# A nanobody against a Rhodospirillales DUF1488 family protein

Target, a DUF1488 family protein or one domain of it: MPHQKVTAVLLRFLGEAGIYFPDRDAIRFTALSGGDALDCFVTRSALEVIGCSQSDRPAALIARFQQNRALIELAATVKYQRSPAGSVIALEAGDLQDLSQDLTRRLTPSRPGKTFDMEG

Starting nanobody: QVQLVESVGGLVQPGDSLRLSCAASGPHFRILVTAWFRQVPGKEREFVSHILFDGATAYADSVEGRFTISRDSAKRTVYLQMNTLAPEDTAAYYCAAVRVTSGGWGGPNVSFSWGQGTLVTVSS

Folding the sequences together gives this model.
Amino acid sequence: MPHQKVTAVLLRFLGEAGIYFPDRDAIRFTALSGGDALDCFVTRSALEVIGCSQSDRPAALIARFQQNRALIELAATVKYQRSPAGSVIALEAGDLQDLSQDLTRRLTPSRPGKTFDMEG
Amino acid sequence: QVQLVESVGGLVQPGDSLRLSCAASGPHFRILVTAWFRQVPGKEREFVSHILFDGATAYADSVEGRFTISRDSAKRTVYLQMNTLAPEDTAAYYCAAVRVTSGGWGGPNVSFSWGQGTLVTVSS
């Protein structure tokens, strides 16, 4: 059996349409951690990191969410893994900016300077 | 699945400019980061520049002000404009990308890809 280093908790996502939640000015979606449901929100300010304007109406926010679902789900997963307490994951603009920096670190070559040839 | 193809590099003189391109092909991905690295033989591969999904850019100190990274999303291509080249810029240049796909039930899947590299030589 090959040795694996995967230890991170993974979230699953049902892929349901997002719902605009006025009290948070955000799109609500659902993640599962094991058998437990988690409420996720991606705020207007977070969506602006990926090109939404402050004046976009809820339908445009939902469309932006759907077009960028993989990225938003990744951000939620990363945030959850860093702070798994609680039943709500709320993505703000800073969380997407933090994800950008995290992704850059994943490209840094290993300390011994090894060359990567692998495609994933 | 995913291939990153760098443009042909070249032999240039100090002070010249050169533009490298990195084109992504393959199915089913969203590119989150495209970066350039370079490697002088016998040395570790070093970071040069990146551009992120939100348009943010960063540069190594040694190239800031001389190199510019940009993106043409329609062509799925990232460029590195290298101005005021000097002999110390001689290296193999590699592009790299972080991509994500929606995994649906399995959640998002992140993958890393590297190009094969292209040689840039700056000589007197």

The site is a largely hydrophobic helical face, including target I50, L71, L74, L96, L103 and L107, bordered by a loop carrying R12 and F13. The nanobody meets it with all three CDRs and part of its framework. Numbering is sequential along each chain, not an antibody scheme.

Nothing here is measured: all structures and binding effects come from a predictive model. Each design adds substitutions to the nanobody template, the best sequence so far, and is compared with it.

## The helical face and the C-terminal tail

R30V+N109E+F112L has a strongly favorable predicted effect on binding. In CDR1, V30 trades a hydrogen bond to target N68 for nonpolar contact with N68 and L71. The pose shifts, and CDR3 position 112 leaves target R106 and L107 for F116 and M118 in the tail, while E109 finds no lasting partner. Better hydrophobic pairing may explain the gain, though no substitution is isolated. This becomes the template.

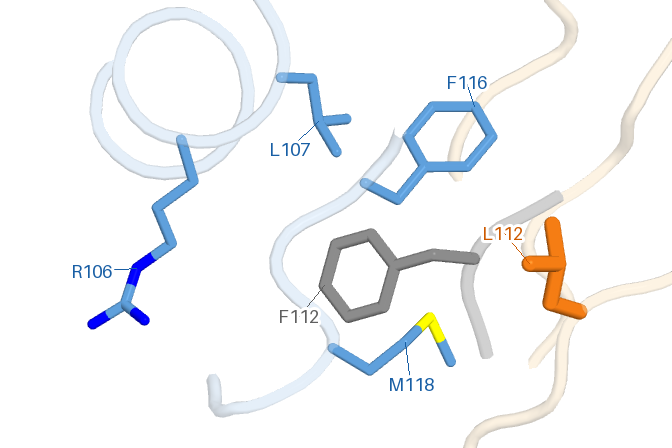
F112L near target R106, L107, F116 and M118, with the old side chain gray, the new one orange and target residues blue. In every panel, a dashed line is a polar contact in that particular model; a bond that most other predictions lack is treated as absent in the text.

Here's what L32V+V33Y+F53L+P108V does in the model: it lowers affinity sharply. The smaller V32 keeps target L71 but loses L74 and L103, and L53 in CDR2 gives up target L96, L99 and L103. Y33 moves from the target's leucines to T104 and T108 as the pose shifts. V108 gains a backbone hydrogen bond with target A8, but thinner coverage of the hydrophobic face probably outweighs it.

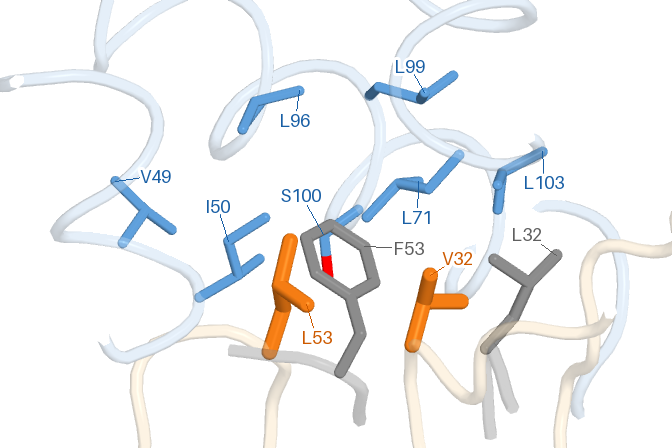
F53L and L32V with target I50, L71, L96, L99 and L103.

Following A56H+L112G, the nanobody is expected to bind about as tightly as the template, which stays. CDR2 position 56 only grazes target S100 either way. G112 loses the side-chain contacts with target F116 and M118 but forms a backbone hydrogen bond with E119, and binder V33 reaches F116, which may compensate.

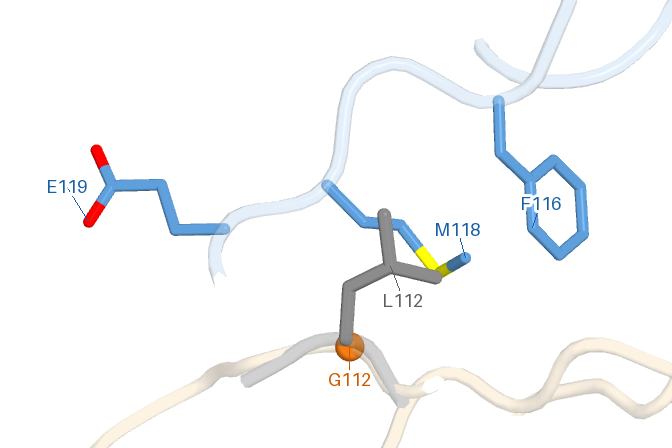
L112G with target F116, M118 and E119.

For A35G+V100L, the predicted effect is unfavorable. G35 lacks the methyl group that rested on target F116. The longer L100 adds target L71 to A70 and L74, but its CDR3 neighbors P108 and V110 lose target F13 and L74, respectively. The extra bulk may displace the loop, or the glycine may loosen the fold.

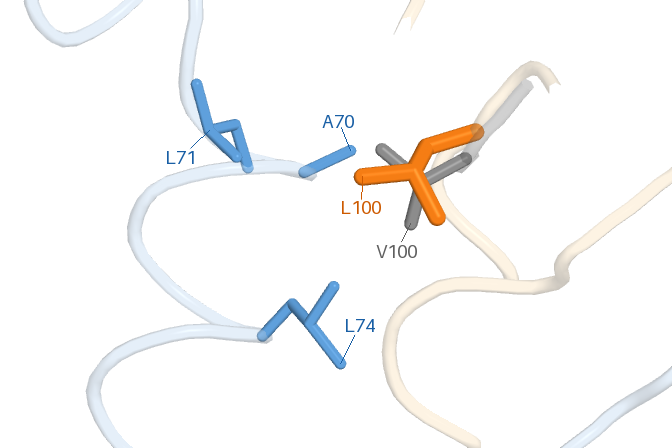
V100L with target A70, L71 and L74.

## CDR3 and the N-terminal strand

S102T+G107Y+P108V+S111E raises the modelled affinity. T102 preserves a hydrogen bond to target E73, and Y107 spreads over T7, V9, L11 and R12, where glycine only brushed L11. V108 has the backbone NH that proline lacks, and pairs with target A8 while retaining F13, E73 and L74. E111 hydrogen bonds to target H3 and lies against K5. CDR3 now runs along the target's N-terminal strand, a likely source of the gain, and all four substitutions carry forward.

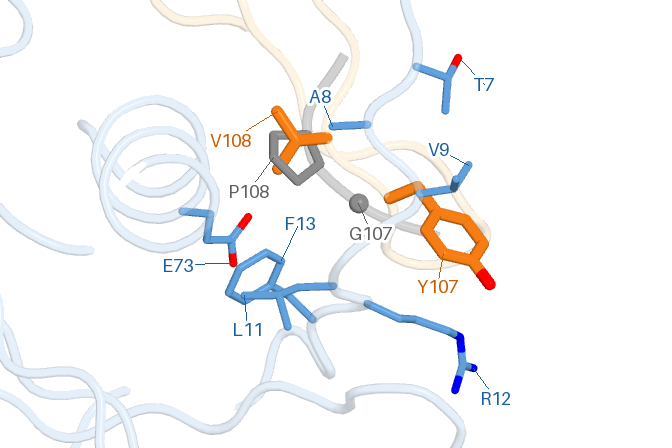
P108V and G107Y with target T7, A8, V9, L11, R12 and F13.

With V98I+G103T+W105S+Y107E, binding is predicted to stay about the same, so the template is unchanged. E107 exchanges the ring's contacts with target V9 and L11 for a salt bridge to R12, perhaps an even trade. S105 keeps its hydrogen bond to target R12, which needs only the backbone. I98 touches target F116 as valine did, and T103 stays off the interface.

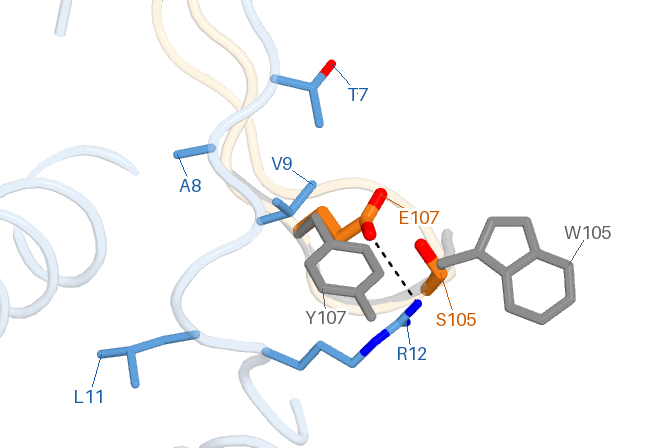
Y107E and W105S with target T7, V9, L11 and R12.

The computed effect of D54E+E109D is strongly unfavorable. Both substitutions conserve charge and alter length by one methylene. E54 still hydrogen bonds to target S100, and D109 keeps the salt bridge that E109 now makes with target K5. Elsewhere, binder V30 loses target N68 and binder L32 moves from L74 to L103. The local contacts do not explain so large a drop.

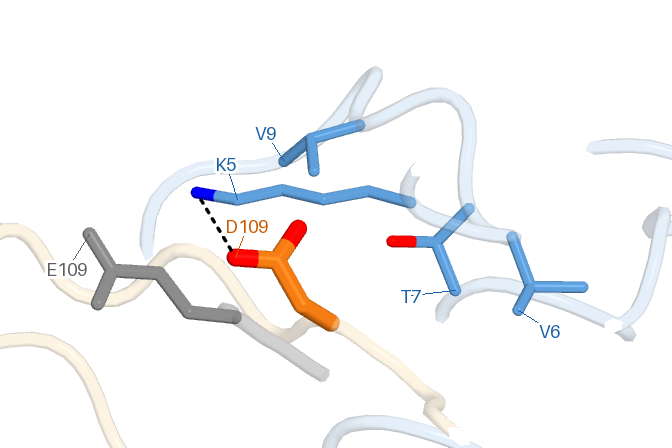
E109D with target K5, V6, T7 and V9.

D54F+E111R lowers the predicted affinity steeply. F54 reaches target V49 but cannot hydrogen bond to S100. R111 loses the bond to target H3 and places a positive charge near K5, which may repel it. The pose shifts and binder V30 loses target N68 and L71. Both replacements of D54 accompany large losses, though neither comes alone.

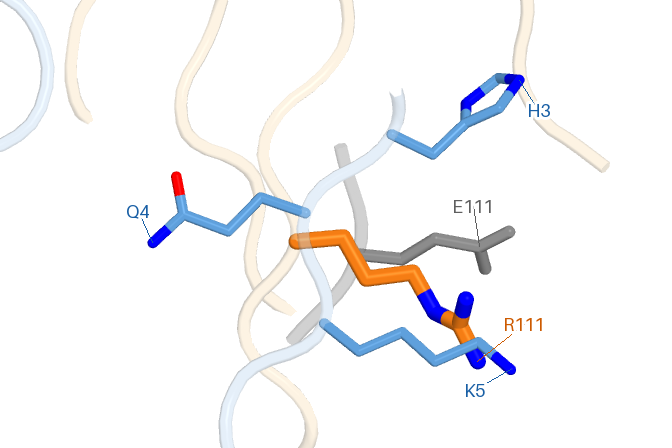
E111R with target H3, Q4 and K5.

Following F29S+V98I+W105R, the nanobody is expected to bind more tightly. I98 reaches target L107 and M118 as well as F116, plausibly filling space between helix and tail. S29 remains off the interface, and R105 keeps the backbone bond to target R12. V98I was also part of a neutral design, so its value may depend on context. This is the new template.

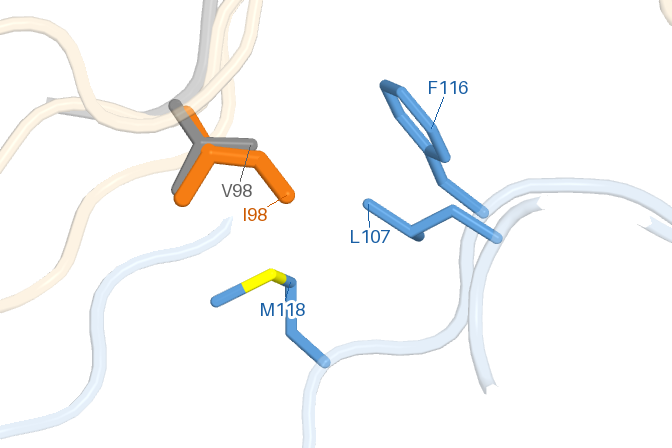
V98I with target L107, F116 and M118.

## CDR1 and the rim of the site

For H28L+L32I, the predicted effect is essentially nil, and neither is kept. L28 cannot make histidine's hydrogen bond to the backbone of target Q67. I32 holds target L71 and swaps L74 for L103, suggesting that an aliphatic side chain of the same size can serve here.

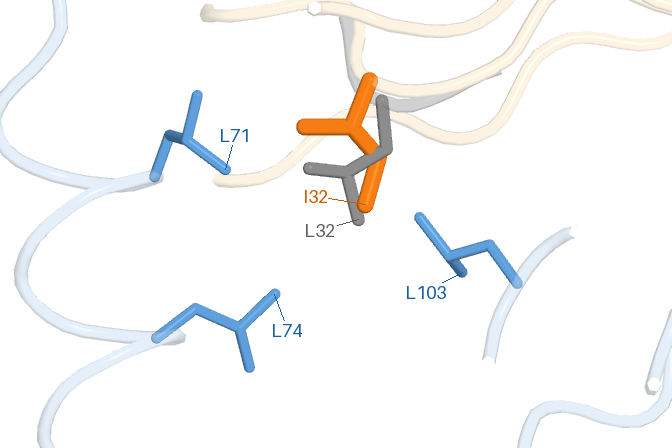
L32I with target L71, L74 and L103.

Here's what L32F+G106D does to the modelled affinity: it lowers it greatly. The model cannot place this nanobody reliably, so the new contacts are unknown. A rigid ring may not fit where L32 meets target L71 and L74. Alternatively, aspartate may disfavor the turn that lets G106 hydrogen bond to the backbone of target F13.

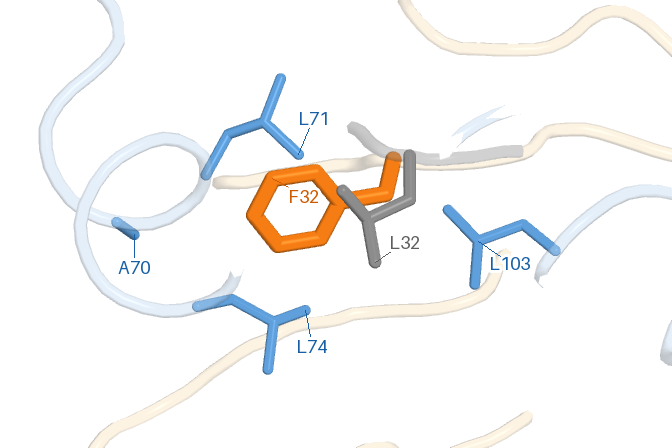
L32F with target A70, L71, L74 and L103.

After H28P+A56K+T101R, the nanobody should bind about as well as the template, according to the model, and the template stays. K56 and R101 only skim target S100 and A70, like their predecessors. P28 drops the bond to target Q67, and binder E111 loses H3 and K5. These rim contacts appear dispensable.

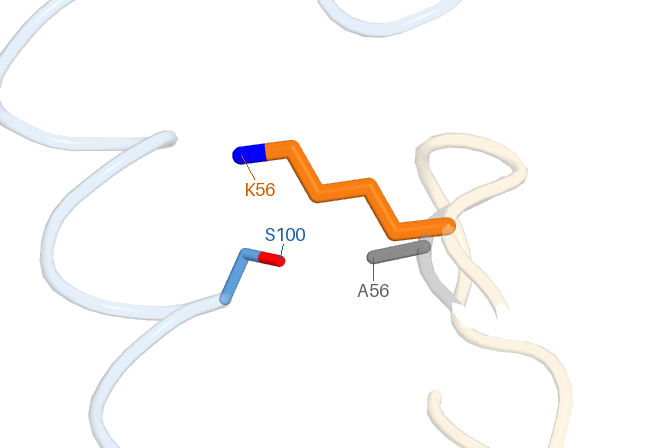
A56K beside target S100.

## CDR2 and the surrounding helical contacts

L52W+R99P+S113A has a strongly unfavorable predicted effect. W52 keeps target S100 and L103, adds L107 and hydrogen bonds to T104, yet binder L32 loses target L71 and binder V33 loses L107. The indole may crowd CDR1 off the helices. A113 also forfeits a hydrogen bond to target H3, and P99, although away from the target, could distort CDR3.

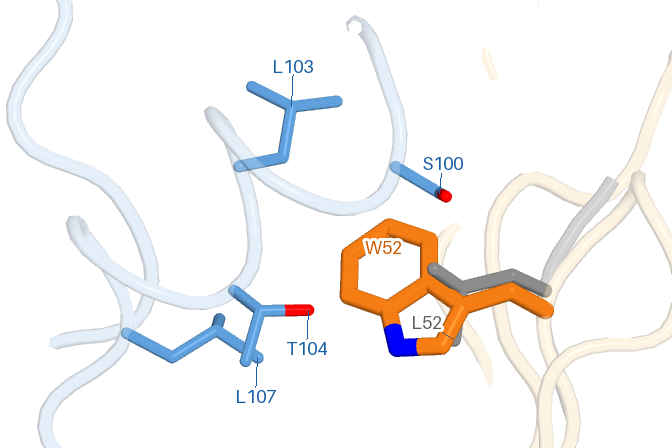
L52W with target S100, L103, T104 and L107.

V30E+H50I+V110G cuts the computed affinity heavily. E30 brings a charge near hydrophobic target L71 and loses that contact, while I50 keeps target T104 but not L107. G110 loses valine's backbone pairing with target V6 and its contact with M118. Glycine favors a strand much less than valine does, so CDR3 may be fraying here.

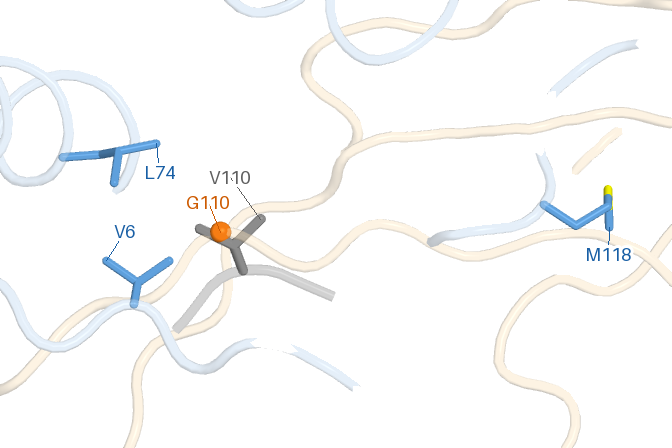
V110G with target V6, L74 and M118.

Following L52A+T101R, the nanobody is predicted to bind more tightly. A52 retreats from target L103 and only brushes S100 and T104. Binder L32 and I98 now reach L103, and binder V33 gains T104, suggesting that a small residue lets its neighbors settle against the helix. R101 still skims target A70 and was earlier part of a neutral design, which points toward L52A without isolating it. Both enter the template.

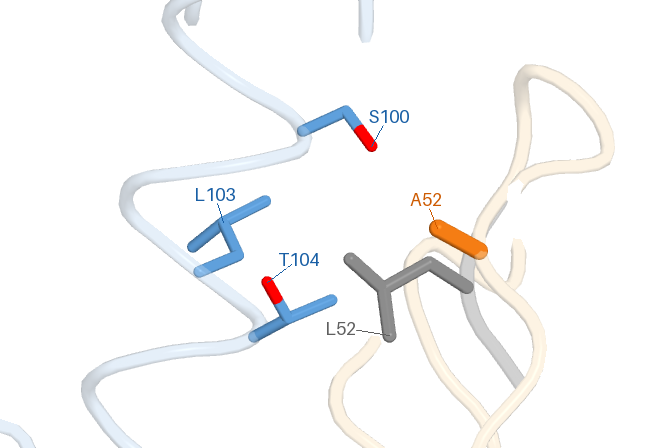
L52A with target S100, L103 and T104.

The modelled effect of A52R+F53R+L112V is strongly unfavorable. R53 hydrogen bonds to target N68 but abandons I50, L71, L96, L99 and S100, the surface that phenylalanine covered. R52 restores bulk beside target T104, and binder V33 loses L103. V112 retains target F116, M118 and a backbone bond to Q4, so the arginines are the likelier cause.

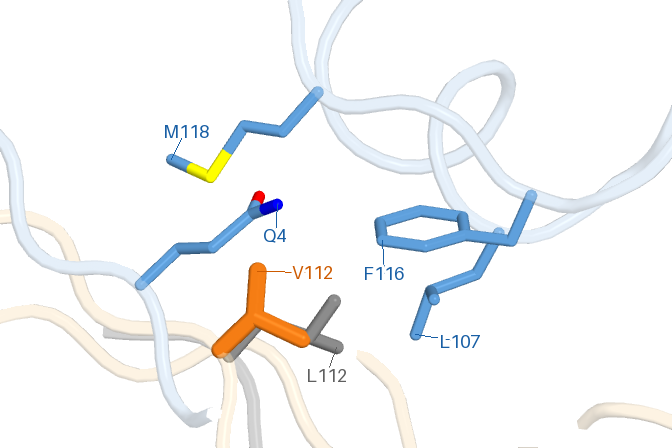
L112V with target Q4, L107, F116 and M118.

L32I+A52F+V100I+S113D reduces the predicted affinity markedly. F52 lies across target L103, T104 and L107, while binder V33 loses L103 and T104 and binder H50 loses T104. I32 gives up target L71, I100 keeps valine's partners, and D113 gains a hydrogen bond to target H3. As with tryptophan and arginine, bulk at 52 seems to displace its neighbors, though other substitutions accompany it each time.

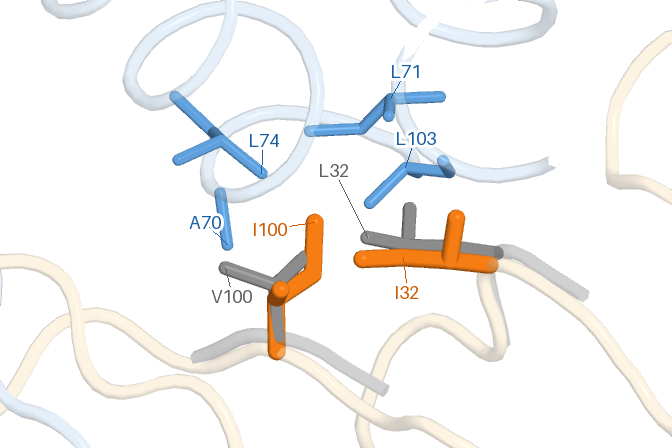
V100I and L32I with target A70, L71, L74 and L103.

## The complex as a whole

The best design is the template established by L52A+T101R. It is predicted to bind far better than the starting nanobody, with a confidently modelled interface.

Final nanobody: QVQLVESVGGLVQPGDSLRLSCAASGPHSVILVTAWFRQVPGKEREFVSHIAFDGATAYADSVEGRFTISRDSAKRTVYLQMNTLAPEDTAAYYCAAIRVRTGGRGYVEVELSWGQGTLVTVSS

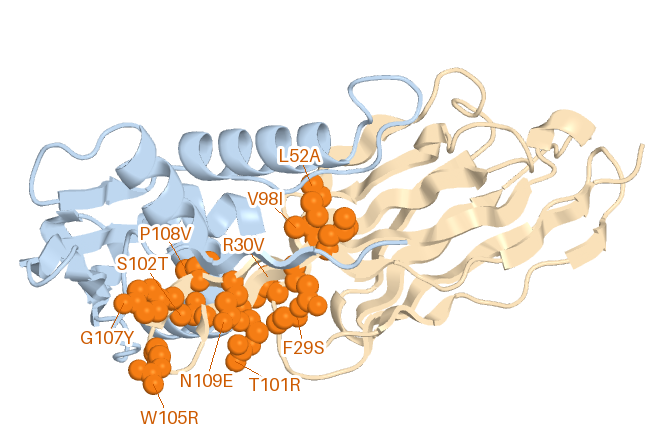
The final complex, with the target pale blue, the nanobody pale orange and side chains that differ from the start as orange spheres.

On the helical face, the predictions favor close hydrophobic coverage. Binder F53 supplies a ring over target I50, L71, L96 and L99. Medium-sized aliphatic residues at binder 32, 33, 98 and 100 cover target L71, L74, L103, L107 and F116. Valine suits binder 30, a small residue suits 52, and D54 provides a short polar partner for target S100.

Along the N-terminal strand, they favor an extended CDR3 in which V108, V110 and L112 pair with the backbones of target A8, V6 and Q4. Binder G106 bonds to target F13, E109 complements K5, and T102 bonds to E73. Binder 107 accepts either tyrosine or glutamate beside target R12, and 28, 56 and 105 look permissive.

The changes to avoid, each inferred from combined substitutions, are bulk at binder 52, loss of the ring at 53, replacement of D54, valine or phenylalanine at 32, enlargement of V100, glycine at 110, a negative charge at 30 or 106, and a positive charge at 111 facing target K5.